Client: The target is the co-chaperone DjlA N-terminal domain-containing protein from a Fulvivirga species: MAFKVVMMDEHKILARLFYLLIQADGKVDHRELAMGNTMLIHEKLDQSKFEAFMARMEDCPKHQLIKECINELKMLDTTKQIQYMAWMCLIANADGFMDAREWALIFQIYHKGLNLDKKAIMKRQLEIKTALGKTKANDQL

The starting design is a 67-residue minibinder: RRRRRFQRRLRRFRWKFQRLARRKGLSQERFEEYMDWFEEELEEMDFTDEDIEEFLEDFLDRFELYA

Modelled complex:
Amino acid sequence: MAFKVVMMDEHKILARLFYLLIQADGKVDHRELAMGNTMLIHEKLDQSKFEAFMARMEDCPKHQLIKECINELKMLDTTKQIQYMAWMCLIANADGFMDAREWALIFQIYHKGLNLDKKAIMKRQLEIKTALGKTKANDQL
Amino acid sequence: RRRRRFQRRLRRFRWKFQRLARRKGLSQERFEEYMDWFEEELEEMDFTDEDIEEFLEDFLDRFELYA
Repeated sequence: MAFKVVMMDEHKILARLFYLLIQADGKVDHRELAMGNTMLIHEKLDQSKFEAFMARMEDCPKHQLIKECINELKMLDTTKQIQYMAWMCLIANADGFMDAREWALIFQIYHKGLNLDKKAIMKRQLEIKTALGKTKANDQL
Repeated sequence: RRRRRFQRRLRRFRWKFQRLARRKGLSQERFEEYMDWFEEELEEMDFTDEDIEEFLEDFLDRFELYA
């Protein structure tokens, strides 16, 4: 029972979030894709499973994807919710441009959908960024 | 009226954001691009007045941190 829930929800949840985010501005940026890959590595998730879920997003209306994503995120504890929203913030900021559509989507999910504290998300975002710098330096040295 | 209230809110936000943008070295041209987006996008969203206020504050906090 616990194995089914954990395994399916995390890859599917993140694929829906990532799909929504990269489609919000109508174009895909390579830096956002690279940050998405970094997320999968850091979270120790299976890239093949993630890509399989991404491929199945095409037929679903955007409003339905957002609603389903919020409902699935609510099944996770608050720490995980904050963690995943922090990753979406890192991906959205990967190219240094703050696109209003991407941030409106993130706000809609974290604030309206999940009622999360924006300060907790921002703190986690910075914590992850710092950890990425340490891991990258260790791997390269 | 709702549109007049929205324009007043955007005017207050514009003043705050312009000062921050200047401190961060954002060009006036890029600043105006953001303001055009906010005016166009926020009207199309299903946001209450309170949601708009919270979103604009969140944007400023993130711009301060990231830009």

Where do they meet?

Consultant: At a mostly helical site running from target C89 to K129, so every residue we number above 67 is the target's, and the rest are the binder's. Binder helix 2 meets the F97 and M98 loop, plus A100 and R101. Helix 3 lies across W103 and F107 and reaches K112, K118, M122 and Q125. All structures and binding effects here are computed, not measured.

Client: Each round mutates the incumbent, the best design so far. Round 1 makes D51->S and F59->R in helix 3, where D51 forms a salt bridge with K112 and F59 rests against M98. What happens?

Consultant: Computed binding goes down sharply, and no reliable bound arrangement emerges. Losing a charge pair and putting a charge beside a methionine could both contribute.

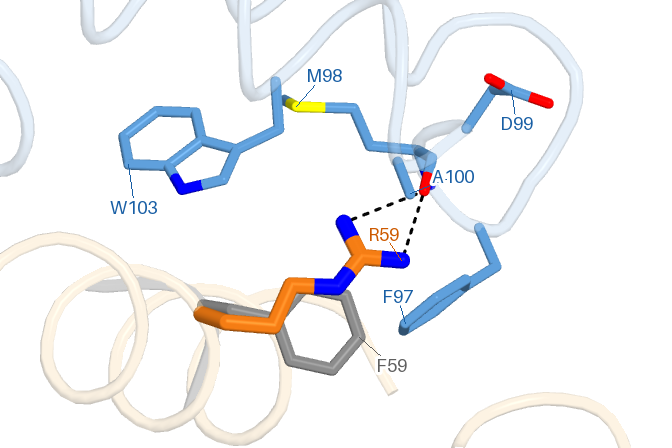
F59->R near M98 and W103, with the old side chain gray, the new one orange and target residues blue. Throughout, dashed lines are the polar contacts of just the one model drawn; the text counts only contacts that most of the models share.

Client: Round 2 pairs F47->L with F63->P. F47, in a loop, touches F107 and K112, while F63, in helix 3, touches M98.

Consultant: The design underperforms badly in silico and cannot be placed with confidence. Proline probably disrupts the helix, and leucine may cover F107 less well.

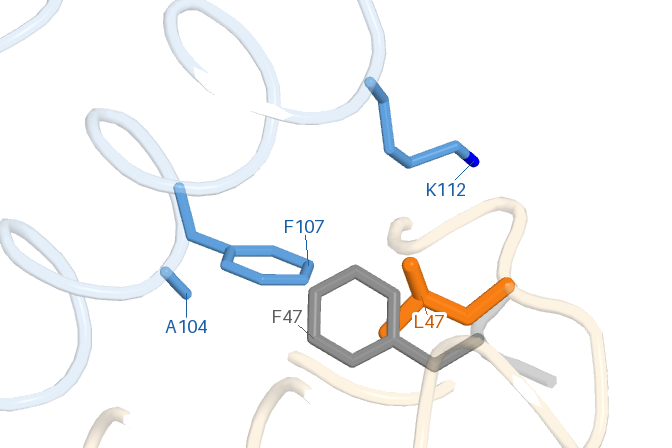
F47->L beside target A104, F107 and K112.

Client: Round 3 tries R62->V and L65->V in helix 3. R62 lies against C89, M98, W103 and M122 and hydrogen-bonds to Q125. L65 only grazes M122.

Consultant: The modelled interaction gets weaker. Both valines touch M122, and V62 keeps M98 and W103, but its links to C89 and Q125 are gone. Valine may be too short there, and its side chain cannot hydrogen-bond.

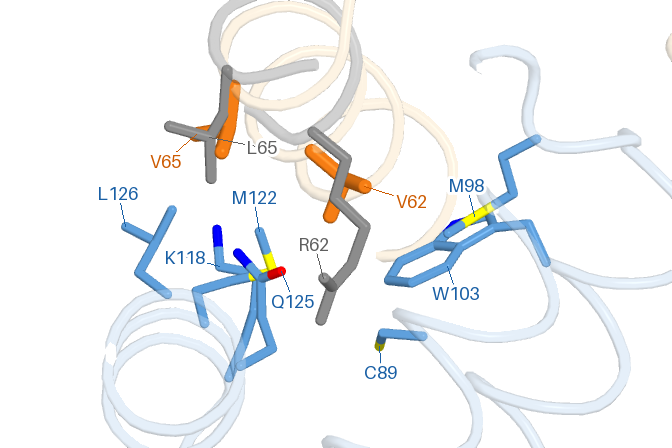
R62->V and L65->V among target C89, W103, M122 and Q125.

Client: Round 4 combines R62->L with W37->R. In helix 2, W37 covers A100 and R101.

Consultant: The pair is predicted to weaken binding. R37 trades that packing for a salt bridge with D99, and L62, like valine, misses C89 and Q125. The new charge pair apparently does not cover the losses.

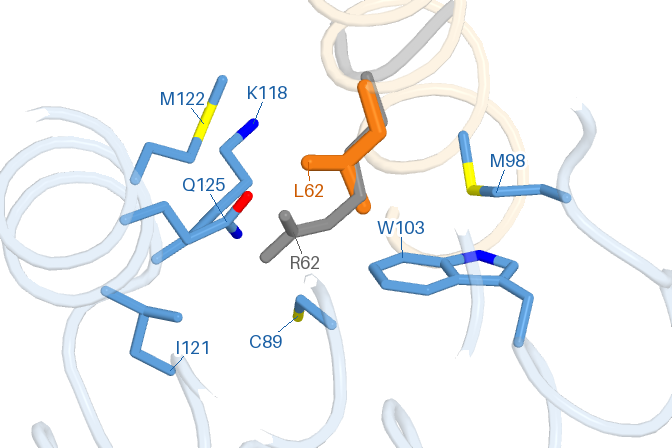
R62->L near target C89, M98, W103 and Q125.

Client: What about round 5, D51->P and E54->R? D51 pairs with K112, and E54, a helical turn along, leans on F107.

Consultant: Computed binding drops steeply, leaving no trustworthy pose. Removing two acids and adding a positive charge near K112 may be unfavorable, and proline could distort the helix.

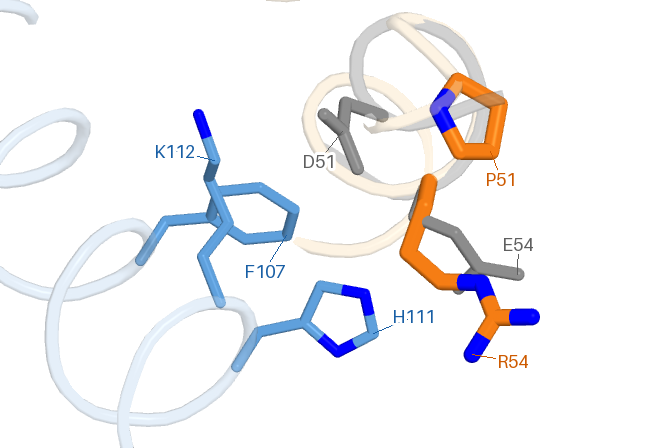
D51->P and E54->R with target F107, H111 and K112.

Client: Round 6 makes M45->V, at a loop residue that touches A104, and R62->I, at the arginine reaching C89 and Q125.

Consultant: It underperforms in silico. V45 leaves A104 and only brushes Q108, while I62 keeps just M98, W103 and M122. Three aliphatic replacements now share the same lost contacts, suggesting that position 62 needs more than a greasy side chain, though each comes with a second mutation.

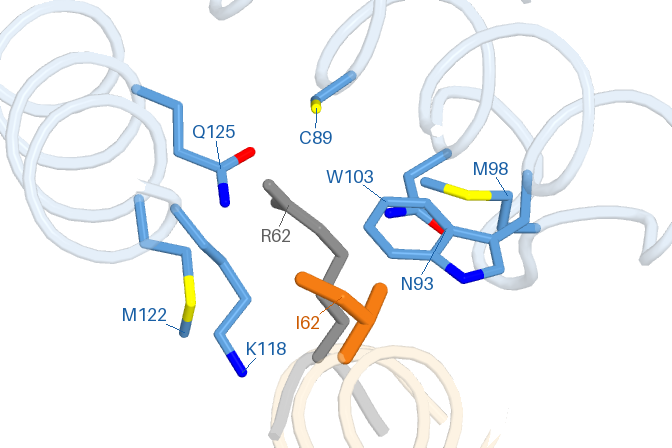
R62->I amid target C89, M98, W103 and Q125.

Client: Round 7 has F38->H in helix 2 and E57->L in helix 3. F38 has only a glancing contact with A100, as does E57 with K118.

Consultant: The modelled interaction gets much weaker, with no dependable placement. Such marginal contacts do not explain that. F38 might support the binder's own fold.

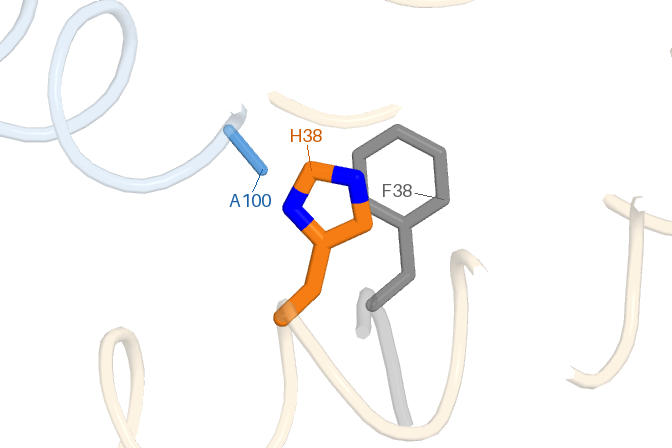
F38->H next to target A100.

Client: Round 8 brings F47->D and F55->H. F47 meets F107 and K112, and F55 sits in helix 3 against W103, A104 and F107.

Consultant: Computed binding falls a long way, and the pose is uncertain. Both phenylalanines border F107, so polar replacements probably leave this hydrophobic patch poorly matched.

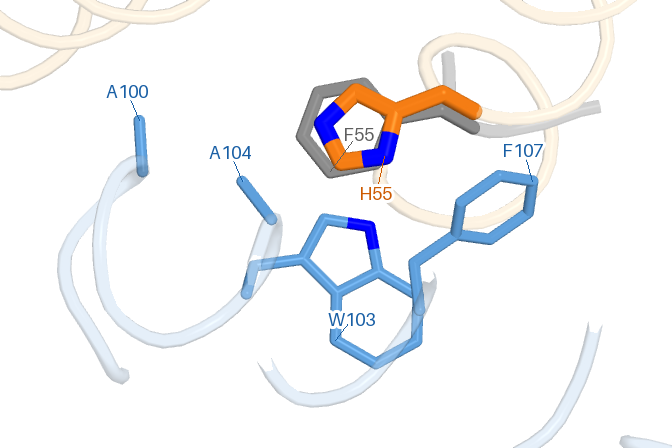
F55->H facing target W103, A104 and F107.

Client: Round 9 changes that same ring with F55->P and adds D58->A. In helix 3, D58 hydrogen-bonds to Y110 and touches K118.

Consultant: This is predicted to weaken binding greatly, and no convincing complex forms. The missing ring, the missing hydrogen bond and a proline within the helix are all plausible causes.

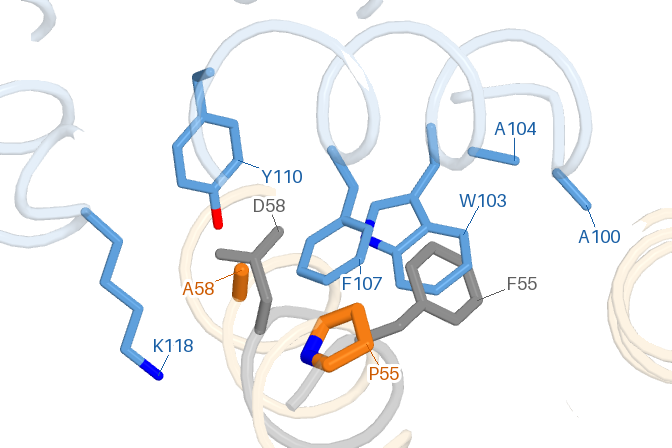
F55->P and D58->A with target W103, F107, Y110 and K118.

Client: Round 10 tries R62->Q and F63->V. R62 spans C89, M98, W103, M122 and Q125, and F63 rests on M98.

Consultant: The modelled interaction gets much stronger, and both mutations enter the incumbent. Q62 gives up M122 but keeps C89, M98, W103 and the Q125 hydrogen bond. V63 meets F97, and W103 gains a hydrogen bond to the F55 backbone and packing from D58, although Y66 loses Q125. Glutamine may supply reach and polarity without burying a charge, but the smaller V63 could matter too.

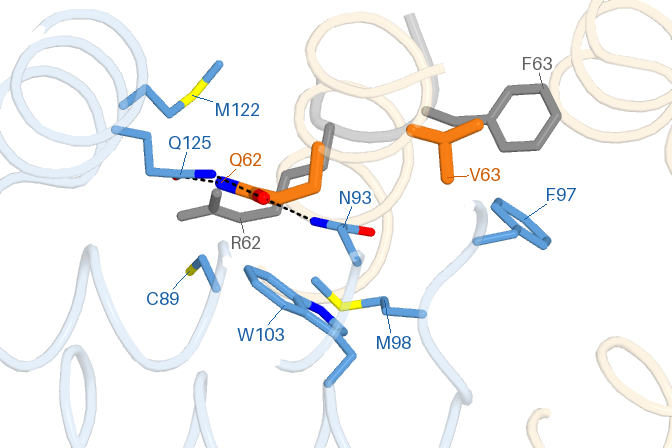
R62->Q and F63->V among target C89, F97, M98, W103 and Q125.

Client: Round 11 makes E57->D and Y66->F. E57 has no stable target partner, and Y66, at the end of helix 3, now touches only N93.

Consultant: Computed binding is essentially unchanged, so the incumbent stays. D57 remains unengaged and F66 still meets N93, suggesting that the tyrosine hydroxyl is dispensable here.

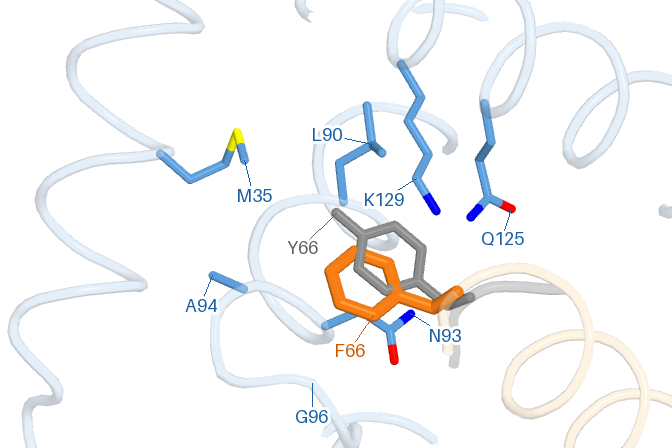
Y66->F near target N93, Q125 and K129.

Client: Round 12 is D58->E with Q62->N. D58 touches W103, hydrogen-bonds to Y110 and pairs with K118. Q62 contacts C89, M98, W103 and Q125.

Consultant: It underperforms by a wide margin in silico. E58 keeps the salt bridge but loses Y110 and W103, and N62 retains only W103. The functional groups are unchanged, so side-chain length seems to matter at one or both positions.

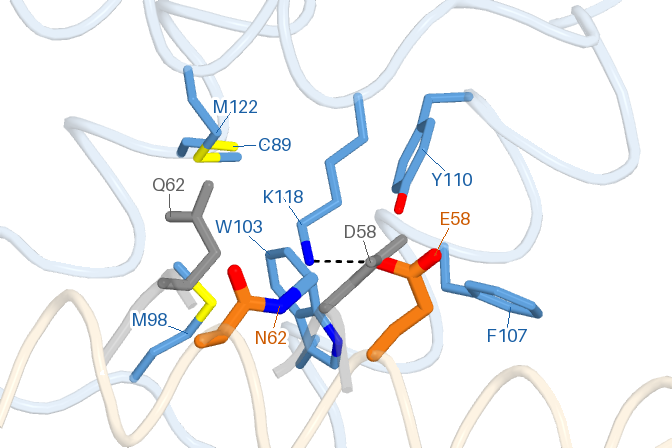
D58->E and Q62->N with target C89, W103, Y110 and K118.

Client: In round 13 we have F17->M and L65->R. F17, in helix 1, touches F97, and L65 now lies against M122, Q125 and L126.

Consultant: Computed binding goes down heavily. M17 still reaches F97, but R65 keeps only M122, and Y66 shifts from N93 to M122 and Q125. Arginine may suit that largely nonpolar surface poorly, or methionine may alter the binder's internal packing.

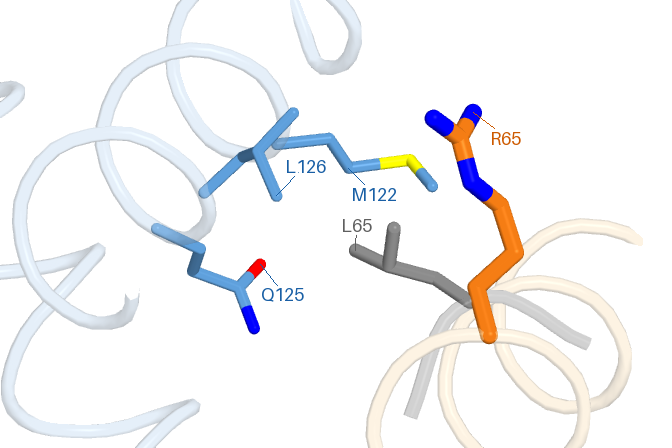
L65->R beside target M122, Q125 and L126.

Client: Round 14 makes L26->D and V63->W. Loop residue L26 skims F97, and V63 sits against it.

Consultant: The modelled interaction becomes far weaker. Neither new residue holds a steady target contact, F59 loses F97, and the F55 backbone bond to W103 disappears. Tryptophan may be too bulky, and aspartate is a poor partner for a phenyl ring.

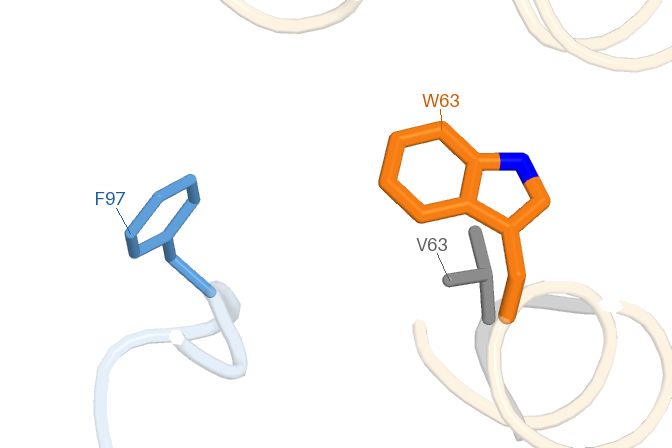
V63->W near target F97.

Client: Round 15 combines E54->M with Y66->F. E54 touches F107 and hydrogen-bonds to H111, while Y66 touches N93.

Consultant: This outperforms the incumbent in silico, and both mutations carry forward. M54 lies against F107 and H111, and F66 contacts N93, M122, Q125, L126 and K129. At F97, K24 and A67 replace Y34 and F59. Broader nonpolar packing is a likely reason. Y66->F gives no gain alongside E57->D, which points toward M54 or the combination without isolating either.

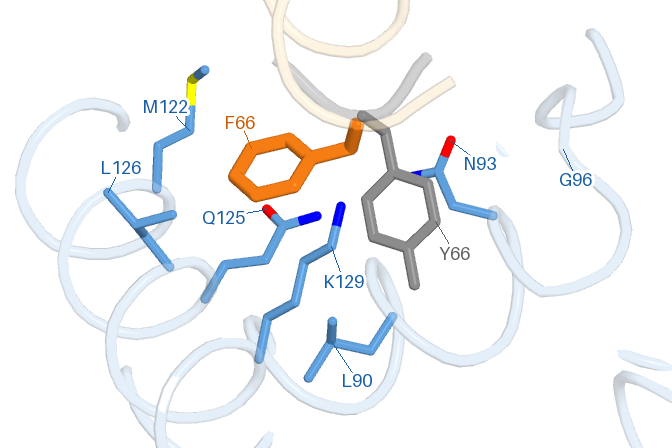
Y66->F among target N93, M122, Q125, L126 and K129.

Client: Round 16 changes that phenylalanine with F66->L and adds D51->L. D51 now hydrogen-bonds to H111 as well as pairing with K112.

Consultant: The pair is predicted to weaken binding severely. L51 merely brushes F107 and H111, and L66 touches N93 and F97 but abandons the helix from M122 to K129. Y34 also loses its hydrogen bond to the M98 backbone. Helix 3 probably loses its grip at both ends.

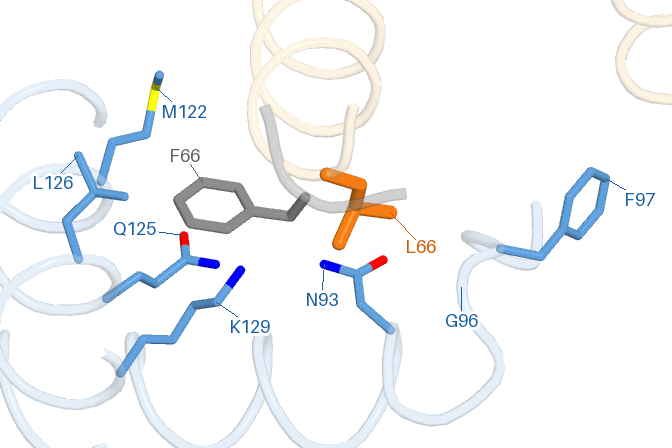
F66->L with target N93, F97, M122 and K129.

Client: Round 17 tries R3->T and F47->W. R3, in helix 1, makes no lasting target contact, and F47 touches F107 and K112.

Consultant: Computed binding goes down. T3 stays unengaged, while W47 keeps both partners and adds a hydrogen bond to Q108. However, Y34 gains F97 at the cost of A100 and M98, including the backbone bond. The larger ring may shift how the binder sits, so a local gain can mislead.

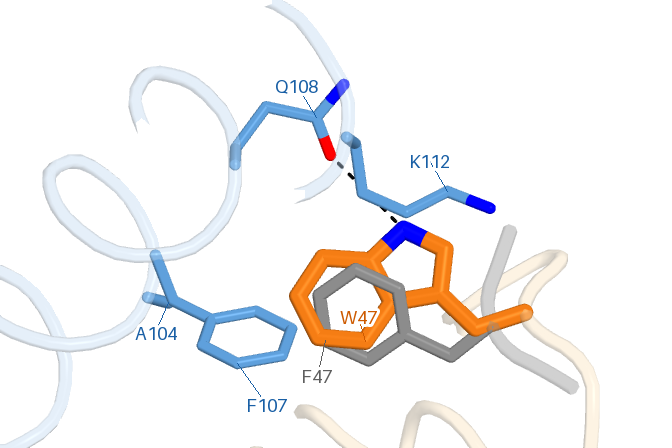
F47->W beside target F107, Q108 and K112.

Client: Round 18 makes F38->I and D58->W. F38 now rests on A100, and D58 engages W103, Y110 and K118.

Consultant: The modelled interaction gets much weaker. I38 hardly reaches A100. W58 spreads over C89, W103, F107, Y110 and K118, but loses the hydrogen bond and salt bridge. Added bulk may not replace those polar links, though the loss of F38 could also be responsible.

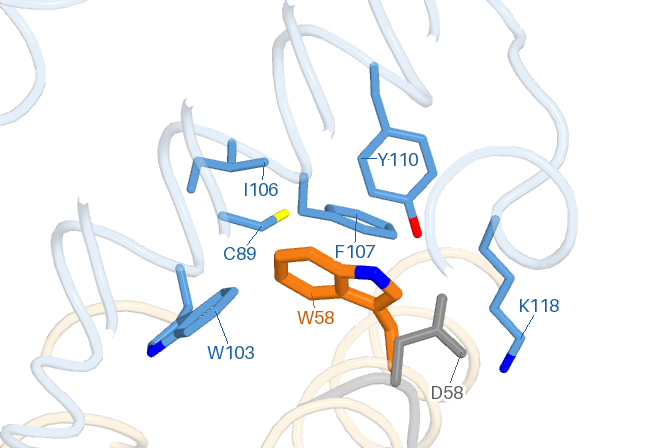
D58->W amid target C89, W103, F107, Y110 and K118.

Client: Which design stands best overall?

Consultant: The round 15 design, carrying E54->M, R62->Q, F63->V and Y66->F. It far outperforms the start in silico, with a confidently predicted interface. Its sequence is: RRRRRFQRRLRRFRWKFQRLARRKGLSQERFEEYMDWFEEELEEMDFTDEDIEMFLEDFLDQVELFA

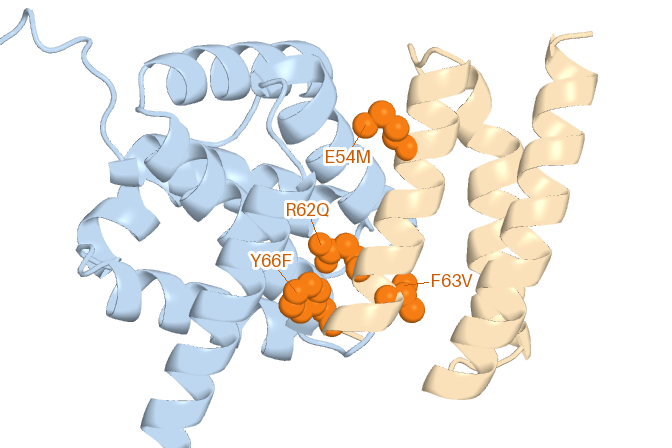
The final complex, with the target pale blue, the binder pale orange and side chains that differ from the start as orange spheres.

Client: So what does this target want from a binder?

Consultant: The predictions favor a hydrophobic face with precisely sized polar groups, although paired mutations leave each position's share uncertain. F47, M54 and F55 cover F107, with F55 also meeting W103 and A104. Aromatic Y34, W37 and F38 gather around A100, and Y34 bonds to the M98 backbone. Compact V63 meets F97, L65 meets M122, and the F66 ring spans N93 and the helix from M122 to K129.

For polar links, they favor aspartate at 51 for H111 and K112, aspartate at 58 for Y110 and K118, and glutamine at 62, which reaches C89 and hydrogen-bonds to N93 and Q125.

They disfavor designs with proline in helix 3, charges in place of hydrophobic contact residues, aliphatic or shorter side chains at 62, either aspartate replaced, or tryptophan at 47, 58 or 63.